Engineer: The target is a DUF4911 domain-containing protein from a Deltaproteobacteria bacterium.

Target sequence: MRETVTVHVRIPRREIAYFNFLLESYEGLASVSTLDPKEGVLELQVPPELMGELEAFLSGLREEIPLELLEVEPPQAP

Starting antibody Fv, with heavy (HC) and light (LC) chains each numbered sequentially: VH: QVQLQESGAEVMKPGASVKISCKATGYTVTKYTTEWMKQRPGGGLEYIGEIDASFGRIYYNEKFKGKATFTADTSSNTAYMQLSSLTSEDSAVYYCARGLLTIEYWGQGTTLTVSS VL: DIELTQSPATLSVTPGDSVSLSCRASQSVGVLLHWYQQKSHEPPRLLIKYVSQLQSGIPSRFSGSGSGTDFTLSINSVETEDFGMYFCGQGNSLPFTFGGGTKLEIK

Here is the predicted structure of the unmutated complex.
């Protein structure tokens, strides 16, 4: 059973801790993994029903820091 | 109150070039992706591509490589699309839009007519 | 490119009828399927994002369902303001693509 959509973003590496801190305050929105700490590439796993909320989170954060959307993948089996 | 204001309708001759503007209000053009779409009379929508001015990243649909060129001017908060070597096949309404994960807010459209 | 096939091409109804519009993708787009409305002489308007999430300001008579390759836009009790063109669009793969549209017209 597929449970998440994968989203990759790139942010300044100095902002990774801030990003993780903010995301954790939105309980259950997405999990995050750092794919490339030098390049600031993060992998987000978000429940499909929360894609709109994730979009709002990313849009809001993009007002504060540079944030590049790299790719979005459809749900797939864990 | 996000709004995208496109430049006015254009009538052009074959072989010419045209530059369509898309002025953003209610947000900063470098904070979002600007998408461009083409709609021919009676036809569906075609995605031309997008520009992320913050990172200088540009994507062109292969169908439009060499035809369309995207730029952005941060001082005027305006994105641009230039169409070159115009033919009658380029006659359409052209939309700019703002998105991040979805194409959400659309400009009013710019009608381009290419005729001899 | 992912092809989106919409059916029917035209749907003629009387105000008050309930209708369903179909969008089928040539390969899975997961939940990255969106619906747009376009009235005559207007730009498209986003109605529903991510299959089923109503955009702010869109009446609750609109709803969406589906996943993978098969998607449906439903309008419960069509109103006169709903007549126009409806497009699906996918955000799974570049280039983004749109369906050919369904025209909803008064019978």
């Amino acid at each position: 059973m597929r449970e998440t959509v994968t989203v990759h973003v790139r942010i300044p590496r100095r902002e990774i801790a801030y990003f993780n801190f903010l995301l954790e305050s939105y309980e259950g929105l997405a999990s995050v993994s750092t794919l490339d700490p030098k390049e600031g590439v993060l992998e987000l796993q978000v429940p499909p029903e929360l894609m709109g909320e994730l979009e709002a989170f990313l849009s809001g954060l993009r007002e504060e820091i540079p944030l590049e959307l790299l790719e979005v993948e459809p749900p797939q089996a864990p | 109150q996000v709004q995208l204001q496109e430049s006015g309708a254009e009538v052009m001759k074959p072989g010419a070039s045209v530059k369509i503007s898309c002025k953003a209000t209610g947000y900063t053009v470098t904070k979002y992706t600007t998408e461009w779409m083409k709609q021919r009379p009676g036809g569906g929508l075609e995605y031309i591509g997008e520009i992320d001015a913050s990172f200088g990243r540009i994507y062109y649909n292969e169908k439009f490589k060499g035809k369309a060129t995207f730029t952005a001017d941060t001082s005027s908060n305006t994105a641009y699309m230039q169409l070159s070597s115009l033919t009658s096949e380029d006659s359409a309404v052209y939309y700019c839009a703002r998105g991040l994960l979805t194409i959400e807010y659309w400009g009013q459209g710019t009608t381009l007519t290419v005729s001899s | 490119d992912i092809e989106l096939t919409q059916s029917p091409a035209t749907l003629s109804v009387t105000p008050g009828d309930s209708v369903s519009l179909s969008c089928r993708a040539s390969q899975s787009v997961g939940v990255l399927l969106h619906w747009y409305q376009q009235k005559s002489h207007e730009p498209p308007r986003l109605l529903i994002k991510y299959v089923s999430q109503l955009q702010s300001g869109i009446p609750s008579r609109f709803s969406g369902s589906g996943s993978g390759t098969d998607f449906t836009l439903s309008i419960n009790s069509v109103e006169t303001e709903d007549f126009g063109m409806y497009f699906c669009g996918q955000g799974n793969s570049l280039p983004f693509t749109f369906g050919g549209g369904t025209k909803l017209e008064i019978k």

Analyst: Every structure and effect on binding here is computed rather than measured.

Engineer: What happens with HC F55H in CDR-H2 and LC V31Y in CDR-L1?

Analyst: The pair is predicted to destabilize the complex. In the starting design, HC Phe55 lies against target Pro66, Leu67 and Glu68, and LC Val31 against target Pro48. Histidine is more polar than phenylalanine and tyrosine much bulkier than valine, so either could disturb the fit. The variant cannot be placed reliably, which leaves the cause open.

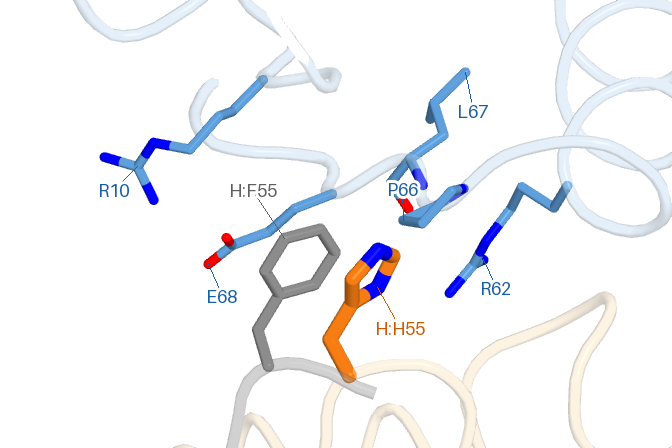
HC F55H near target Pro66, Leu67 and Glu68, with the old side chain gray, the new one orange and target residues blue. The close-ups each come from a single predicted structure, whose polar contacts are dashed; the discussion ignores those that don't recur across predictions.

Engineer: And HC T102I in CDR-H3 with LC L32D in CDR-L1?

Analyst: Predicted binding is reduced. HC Thr102 normally hydrogen-bonds to target Glu55 through both backbone and side chain, while LC Leu32 rests on target Val72. Isoleucine has no hydroxyl, and aspartate would put a charge against a hydrophobic residue. Both are plausible costs, but the variant's pose is uncertain.

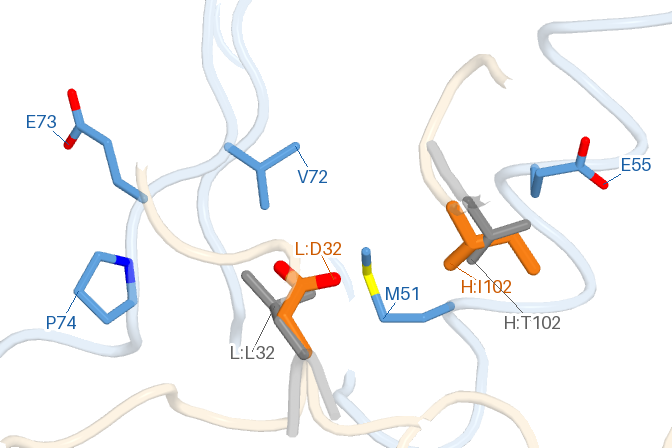
HC T102I and LC L32D with target Glu55 and Val72.

Engineer: What about LC K49R, in the framework?

Analyst: That gives a predicted gain and becomes the best design so far. Lysine and arginine both form a salt bridge with target Glu55. Elsewhere, HC Glu104 no longer sits close to that like-charged residue, and HC Tyr32 replaces HC Lys31 in packing against target Glu63. Less repulsion may help, though the unchanged salt bridge offers no explanation itself.

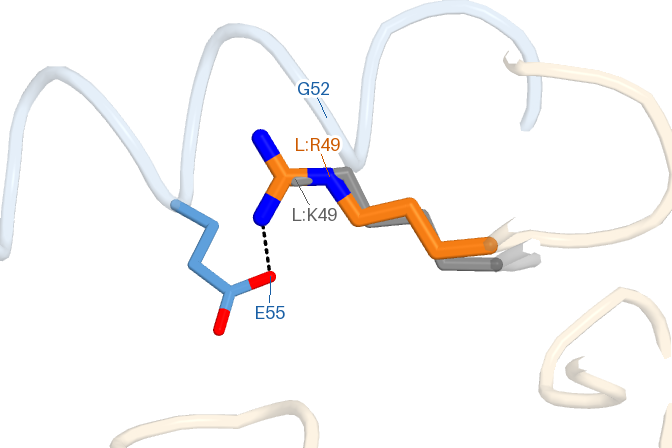
LC K49R beside target Gly52 and Glu55.

Engineer: Building on that, how do HC L100I in CDR-H3 and LC N92D in CDR-L3 fare?

Analyst: They bring a large predicted loss. HC Leu100 nestles among target Leu58, Ser59, Arg62 and Leu69, and LC Asn92 touches target Pro74. Isoleucine branches closer to the backbone and may fit poorly, while aspartate adds negative charge facing an acidic target. No dependable pose emerges, and the two effects cannot be separated.

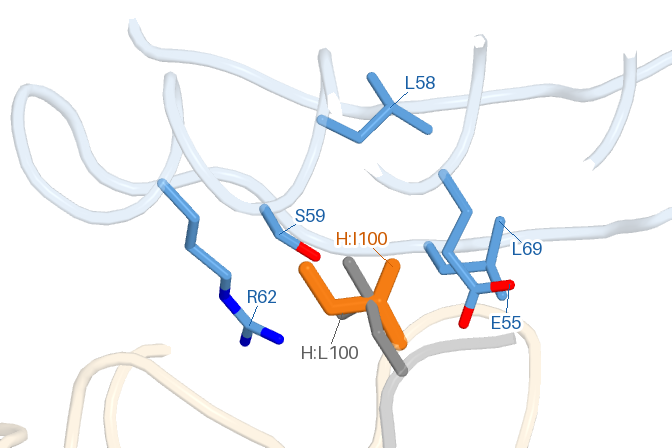
HC L100I among target Leu58, Ser59, Arg62 and Leu69.

Engineer: Suppose we combine HC Y32R in CDR-H1 with HC S54T in CDR-H2.

Analyst: Predicted binding is sharply reduced. HC Tyr32 packs against target Glu63 and hydrogen-bonds to it, whereas HC Ser54 only grazes target Arg62. Arginine might seem a natural partner for Glu63, but it gives up the ring and brings positive charge near Arg62. With the pose unresolved and threonine also introduced, that remains conjecture.

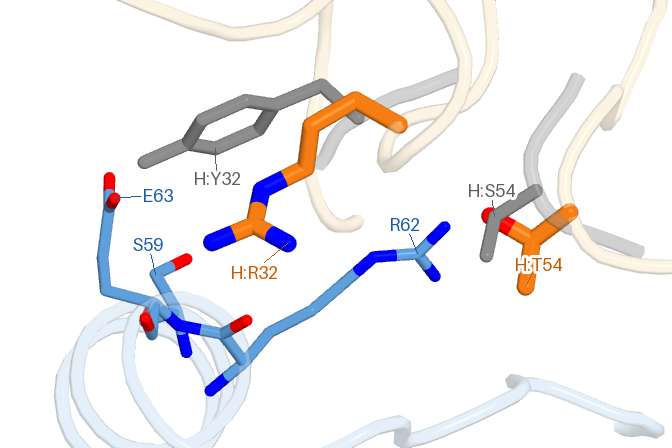
HC Y32R and HC S54T, laid onto the earlier design's pose, near target Ser59, Arg62 and Glu63.

Engineer: What do LC G30S in CDR-L1 and LC N92L in CDR-L3 do?

Analyst: Together they are predicted to stabilize the complex, and both are carried forward. LC Gly30 has no lasting contact, while serine brushes target Val5, Pro74 and Pro75. LC Leu92 keeps the asparagine's contact with Pro74 and extends along target Val72 and Glu73. Better coverage of this largely nonpolar patch probably helps, though neither mutation can be credited alone.

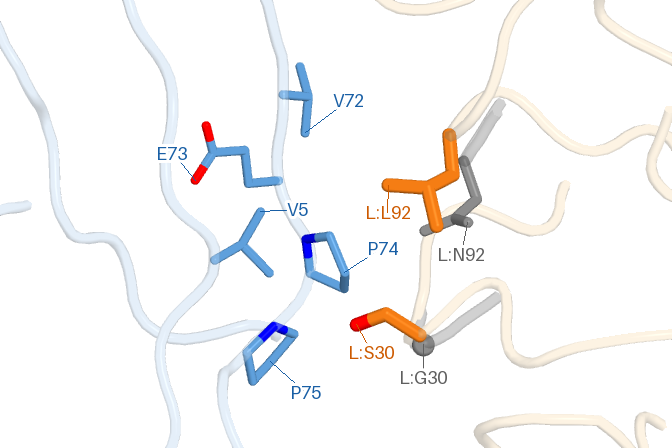
LC G30S and LC N92L near target Val5, Val72, Glu73, Pro74 and Pro75.

Engineer: And HC S54Q by itself?

Analyst: Predicted binding is improved, making this the best design so far. Where serine only skims target Arg62, glutamine packs against target Pro66. Its longer, flexible side chain seems to reach that loop without demanding much room.

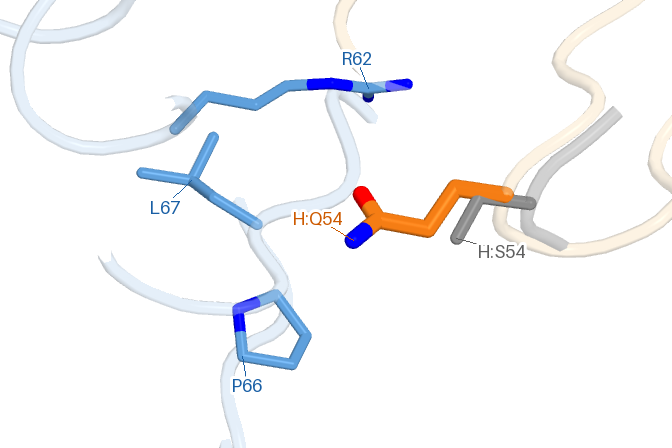
HC S54Q near target Arg62, Pro66 and Leu67.

Engineer: How about HC T30K with HC K31N, both in CDR-H1?

Analyst: The result is a predicted loss. HC Thr30's backbone hydrogen bond to target Arg62 gives way to a faint touch from lysine. HC Asn31 retains the backbone bond to Arg62 and the packing against target Glu63, but HC Tyr32 loses its hydrogen bond to Glu63. The missing bonds may outweigh the contacts HC Gln54 gains with target Arg62 and Leu67.

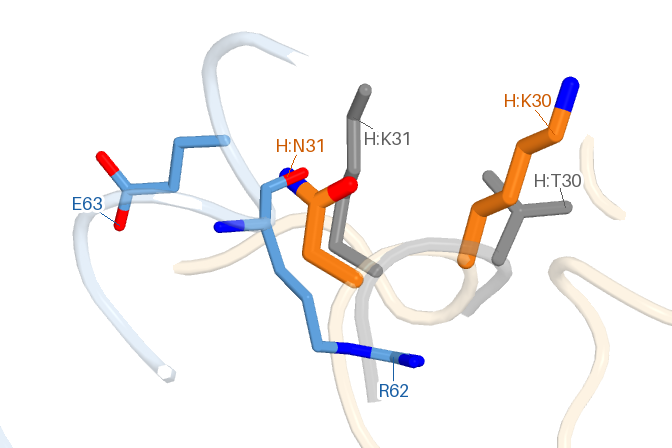
HC T30K and HC K31N beside target Arg62 and Glu63.

Engineer: Does HC T102S make a difference?

Analyst: It is predicted to destabilize the complex. Serine preserves threonine's backbone and side-chain hydrogen bonds to target Glu55, yet LC Tyr50 stops packing against that residue and LC Val31 leaves target Met51. Threonine's methyl group may help hold the surrounding residues in place.

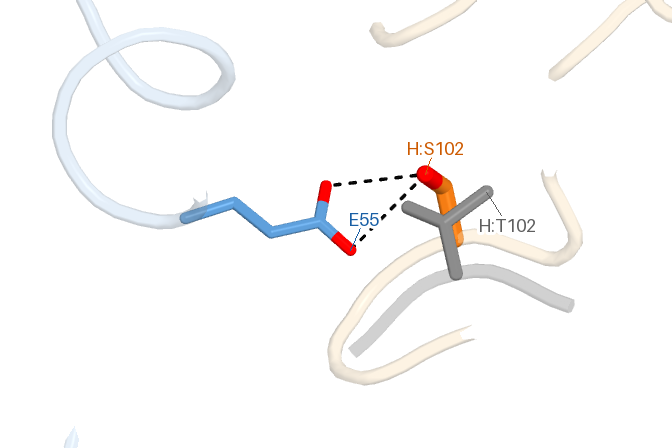
HC T102S beside target Glu55.

Engineer: What about LC F96Y in CDR-L3?

Analyst: Predicted binding is essentially unchanged, so phenylalanine stays. Neither ring makes steady contact with the target, and the added hydroxyl apparently finds no partner there.

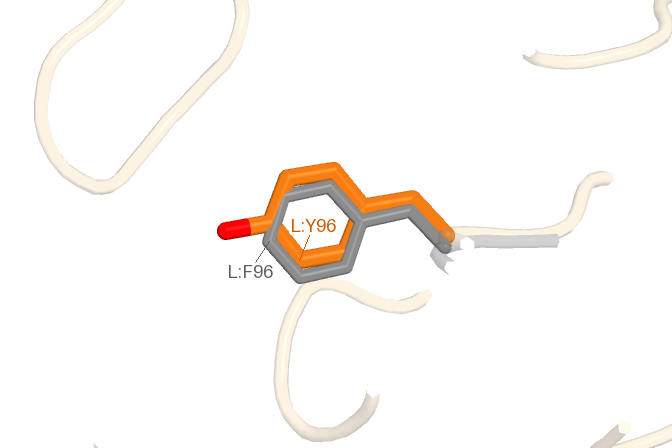
LC F96Y, with no target residue close enough to be drawn.

Engineer: And if we restore the lysine with LC R49K?

Analyst: There is no clear predicted gain or loss, and arginine is retained. The salt bridge to target Glu55 persists, while HC Glu104 again comes near that glutamate. Arginine's earlier advantage does not show in this background, so either positive residue may serve.

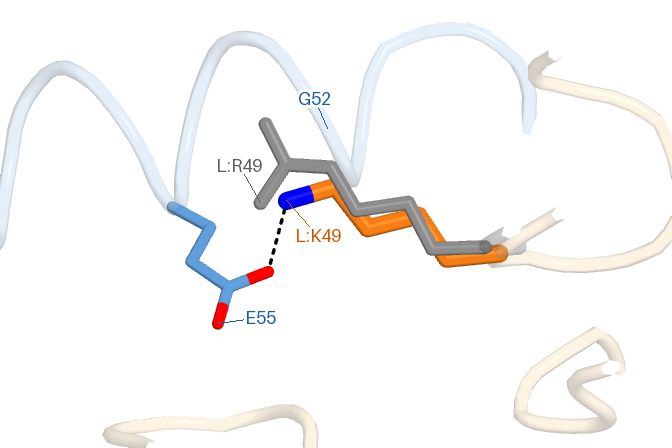
LC R49K beside target Gly52 and Glu55.

Engineer: How does HC R57Q in CDR-H2 turn out?

Analyst: It is predicted to destabilize the complex substantially. Arginine's salt bridge with target Glu68 becomes a hydrogen bond from neutral glutamine. The partner is the same, which suggests that the charge pairing is what matters.

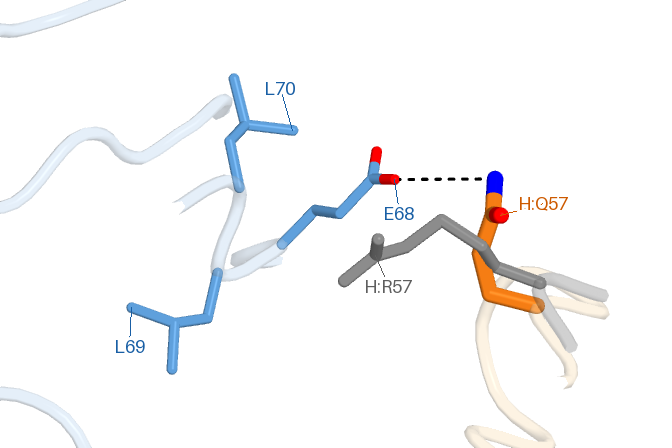
HC R57Q near target Glu68, Leu69 and Leu70.

Engineer: What happens with HC F55G?

Analyst: Predicted binding is reduced. Glycine gives up all the ring's packing against target Pro66, Leu67 and Glu68. HC Lys31 gains a salt bridge with target Glu63, but that apparently cannot make up for the uncovered surface.

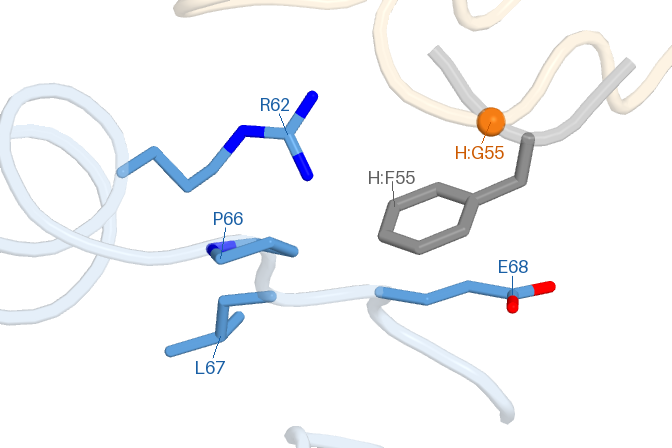
HC F55G near target Pro66, Leu67 and Glu68.

Engineer: Consider LC L32V together with LC Y50K in CDR-L2.

Analyst: That pair produces a large predicted loss. LC Leu32 ordinarily contacts target Val72, while LC Tyr50 lies across target Met51, Gly52 and Glu55 and hydrogen-bonds to the glutamate. Valine shortens the reach, and lysine trades a broad ring for a charge. The modelled placement is too uncertain to show which matters.

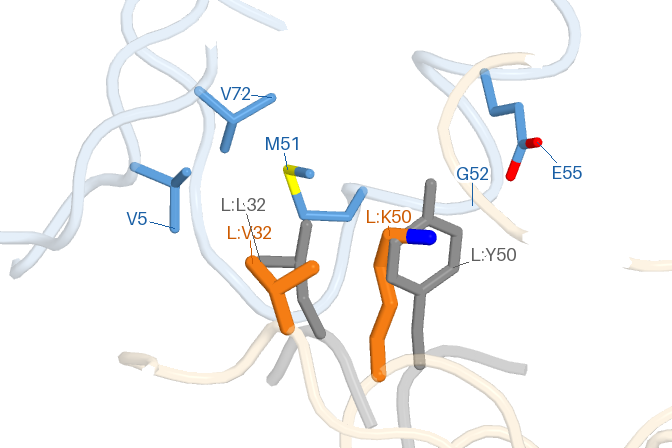
LC L32V and LC Y50K near target Met51, Gly52, Glu55 and Val72.

Engineer: And HC F55Q?

Analyst: Predicted binding drops steeply. Glutamine still touches target Glu68 but abandons Pro66 and Leu67, suggesting that this patch prefers a hydrophobic ring. The contacts do not clearly explain why it fares worse than glycine.

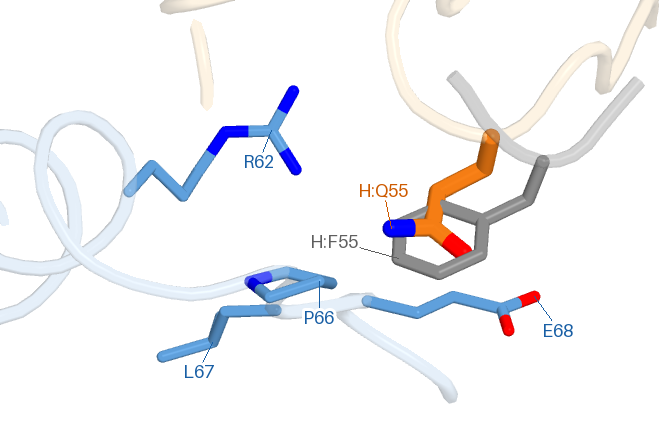
HC F55Q near target Pro66, Leu67 and Glu68.

Engineer: Next door, what does HC Q54Y do?

Analyst: It gives a predicted loss. Tyrosine packs against target Pro66 as glutamine does, but HC Thr30 loses its backbone bond to target Arg62, HC Leu100 leaves target Leu69, and HC Asp52 approaches the like charge of target Glu68. The bulky ring may shift its neighbors unfavorably.

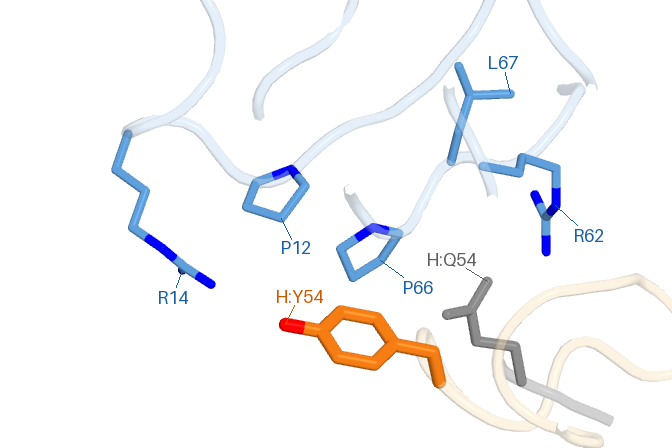
HC Q54Y near target Arg62, Pro66 and Leu67.

Engineer: What about LC L32V on its own?

Analyst: The predicted loss is large. Valine loses leucine's contact with target Val72, presumably because it is too short, and LC Val31 slips off target Met51. This mutation could therefore account for the earlier paired loss, leaving the effect of LC Y50K unknown.

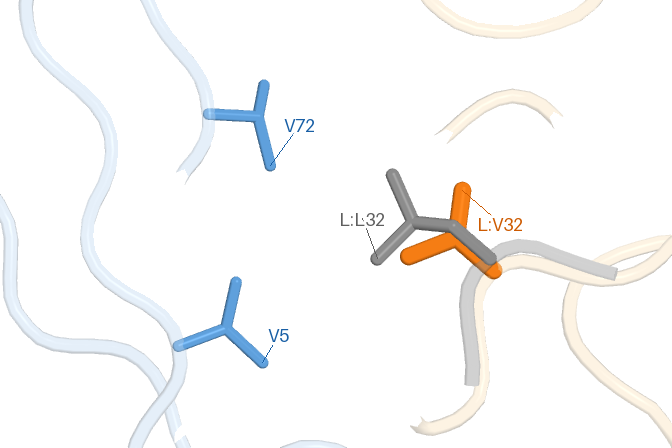
LC L32V near target Val5 and Val72.

Engineer: And LC S30W?

Analyst: That is predicted to destabilize the complex. Tryptophan turns serine's light touches on target Val5, Pro74 and Pro75 into packing, and reaches target Pro48 too. However, LC Leu92 loses target Val72 and LC Val31 loses target Met51, so the ring may gain its contacts at their expense.

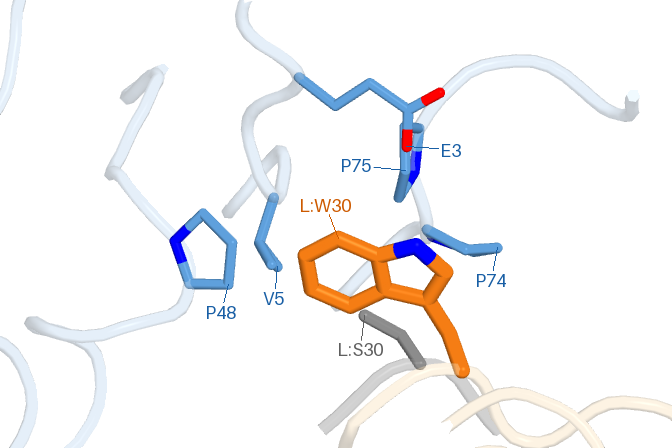
LC S30W near target Val5, Pro48, Pro74 and Pro75.

Engineer: Which design comes out best overall?

Analyst: The one carrying HC S54Q with LC G30S, K49R and N92L. Its predicted binding is greatly improved over the start, and its interface is modelled with confidence.

Its sequence is: VH: QVQLQESGAEVMKPGASVKISCKATGYTVTKYTTEWMKQRPGGGLEYIGEIDAQFGRIYYNEKFKGKATFTADTSSNTAYMQLSSLTSEDSAVYYCARGLLTIEYWGQGTTLTVSS VL: DIELTQSPATLSVTPGDSVSLSCRASQSVSVLLHWYQQKSHEPPRLLIRYVSQLQSGIPSRFSGSGSGTDFTLSINSVETEDFGMYFCGQGLSLPFTFGGGTKLEIK

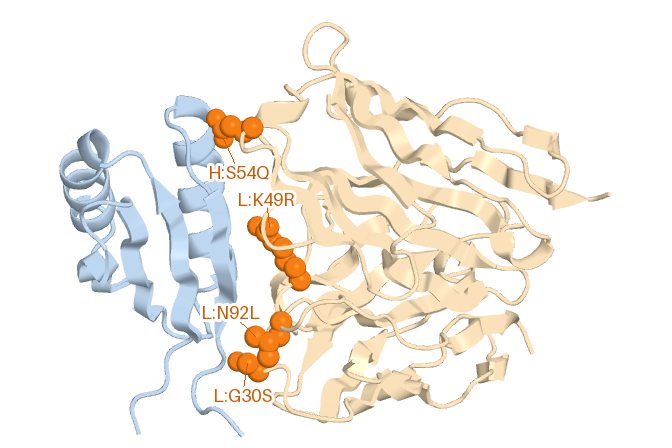
The whole final complex, with the target pale blue, the binder pale orange and side chains that differ from the start as orange spheres.

Engineer: So what does this target want from a binder?

Analyst: The predictions favor charged and polar partners for its charged residues. HC Arg57 pairs with target Glu68, and HC Asp52 with target Arg62, which also bonds to the CDR-H1 backbone. Target Glu55 is met by a positive residue at LC 49, along with HC Thr102, LC Tyr50 and the HC Leu101 backbone.

They also favor closely fitted packing: HC Phe55 and the flexible HC Gln54 at the target's Pro66 loop, and LC Leu32 on target Val72. HC Leu100 near target Leu58 and Leu69, HC Tyr32 at target Glu63 and LC Leu92 along target Val72 to Pro74 look useful too, although those positions change only in pairs.

They argue against neutralizing HC 57, removing the ring at HC 55, shortening LC 32 or HC 102, and placing bulky aromatics at HC 54 or LC 30, where a larger side chain appears to cost neighboring contacts.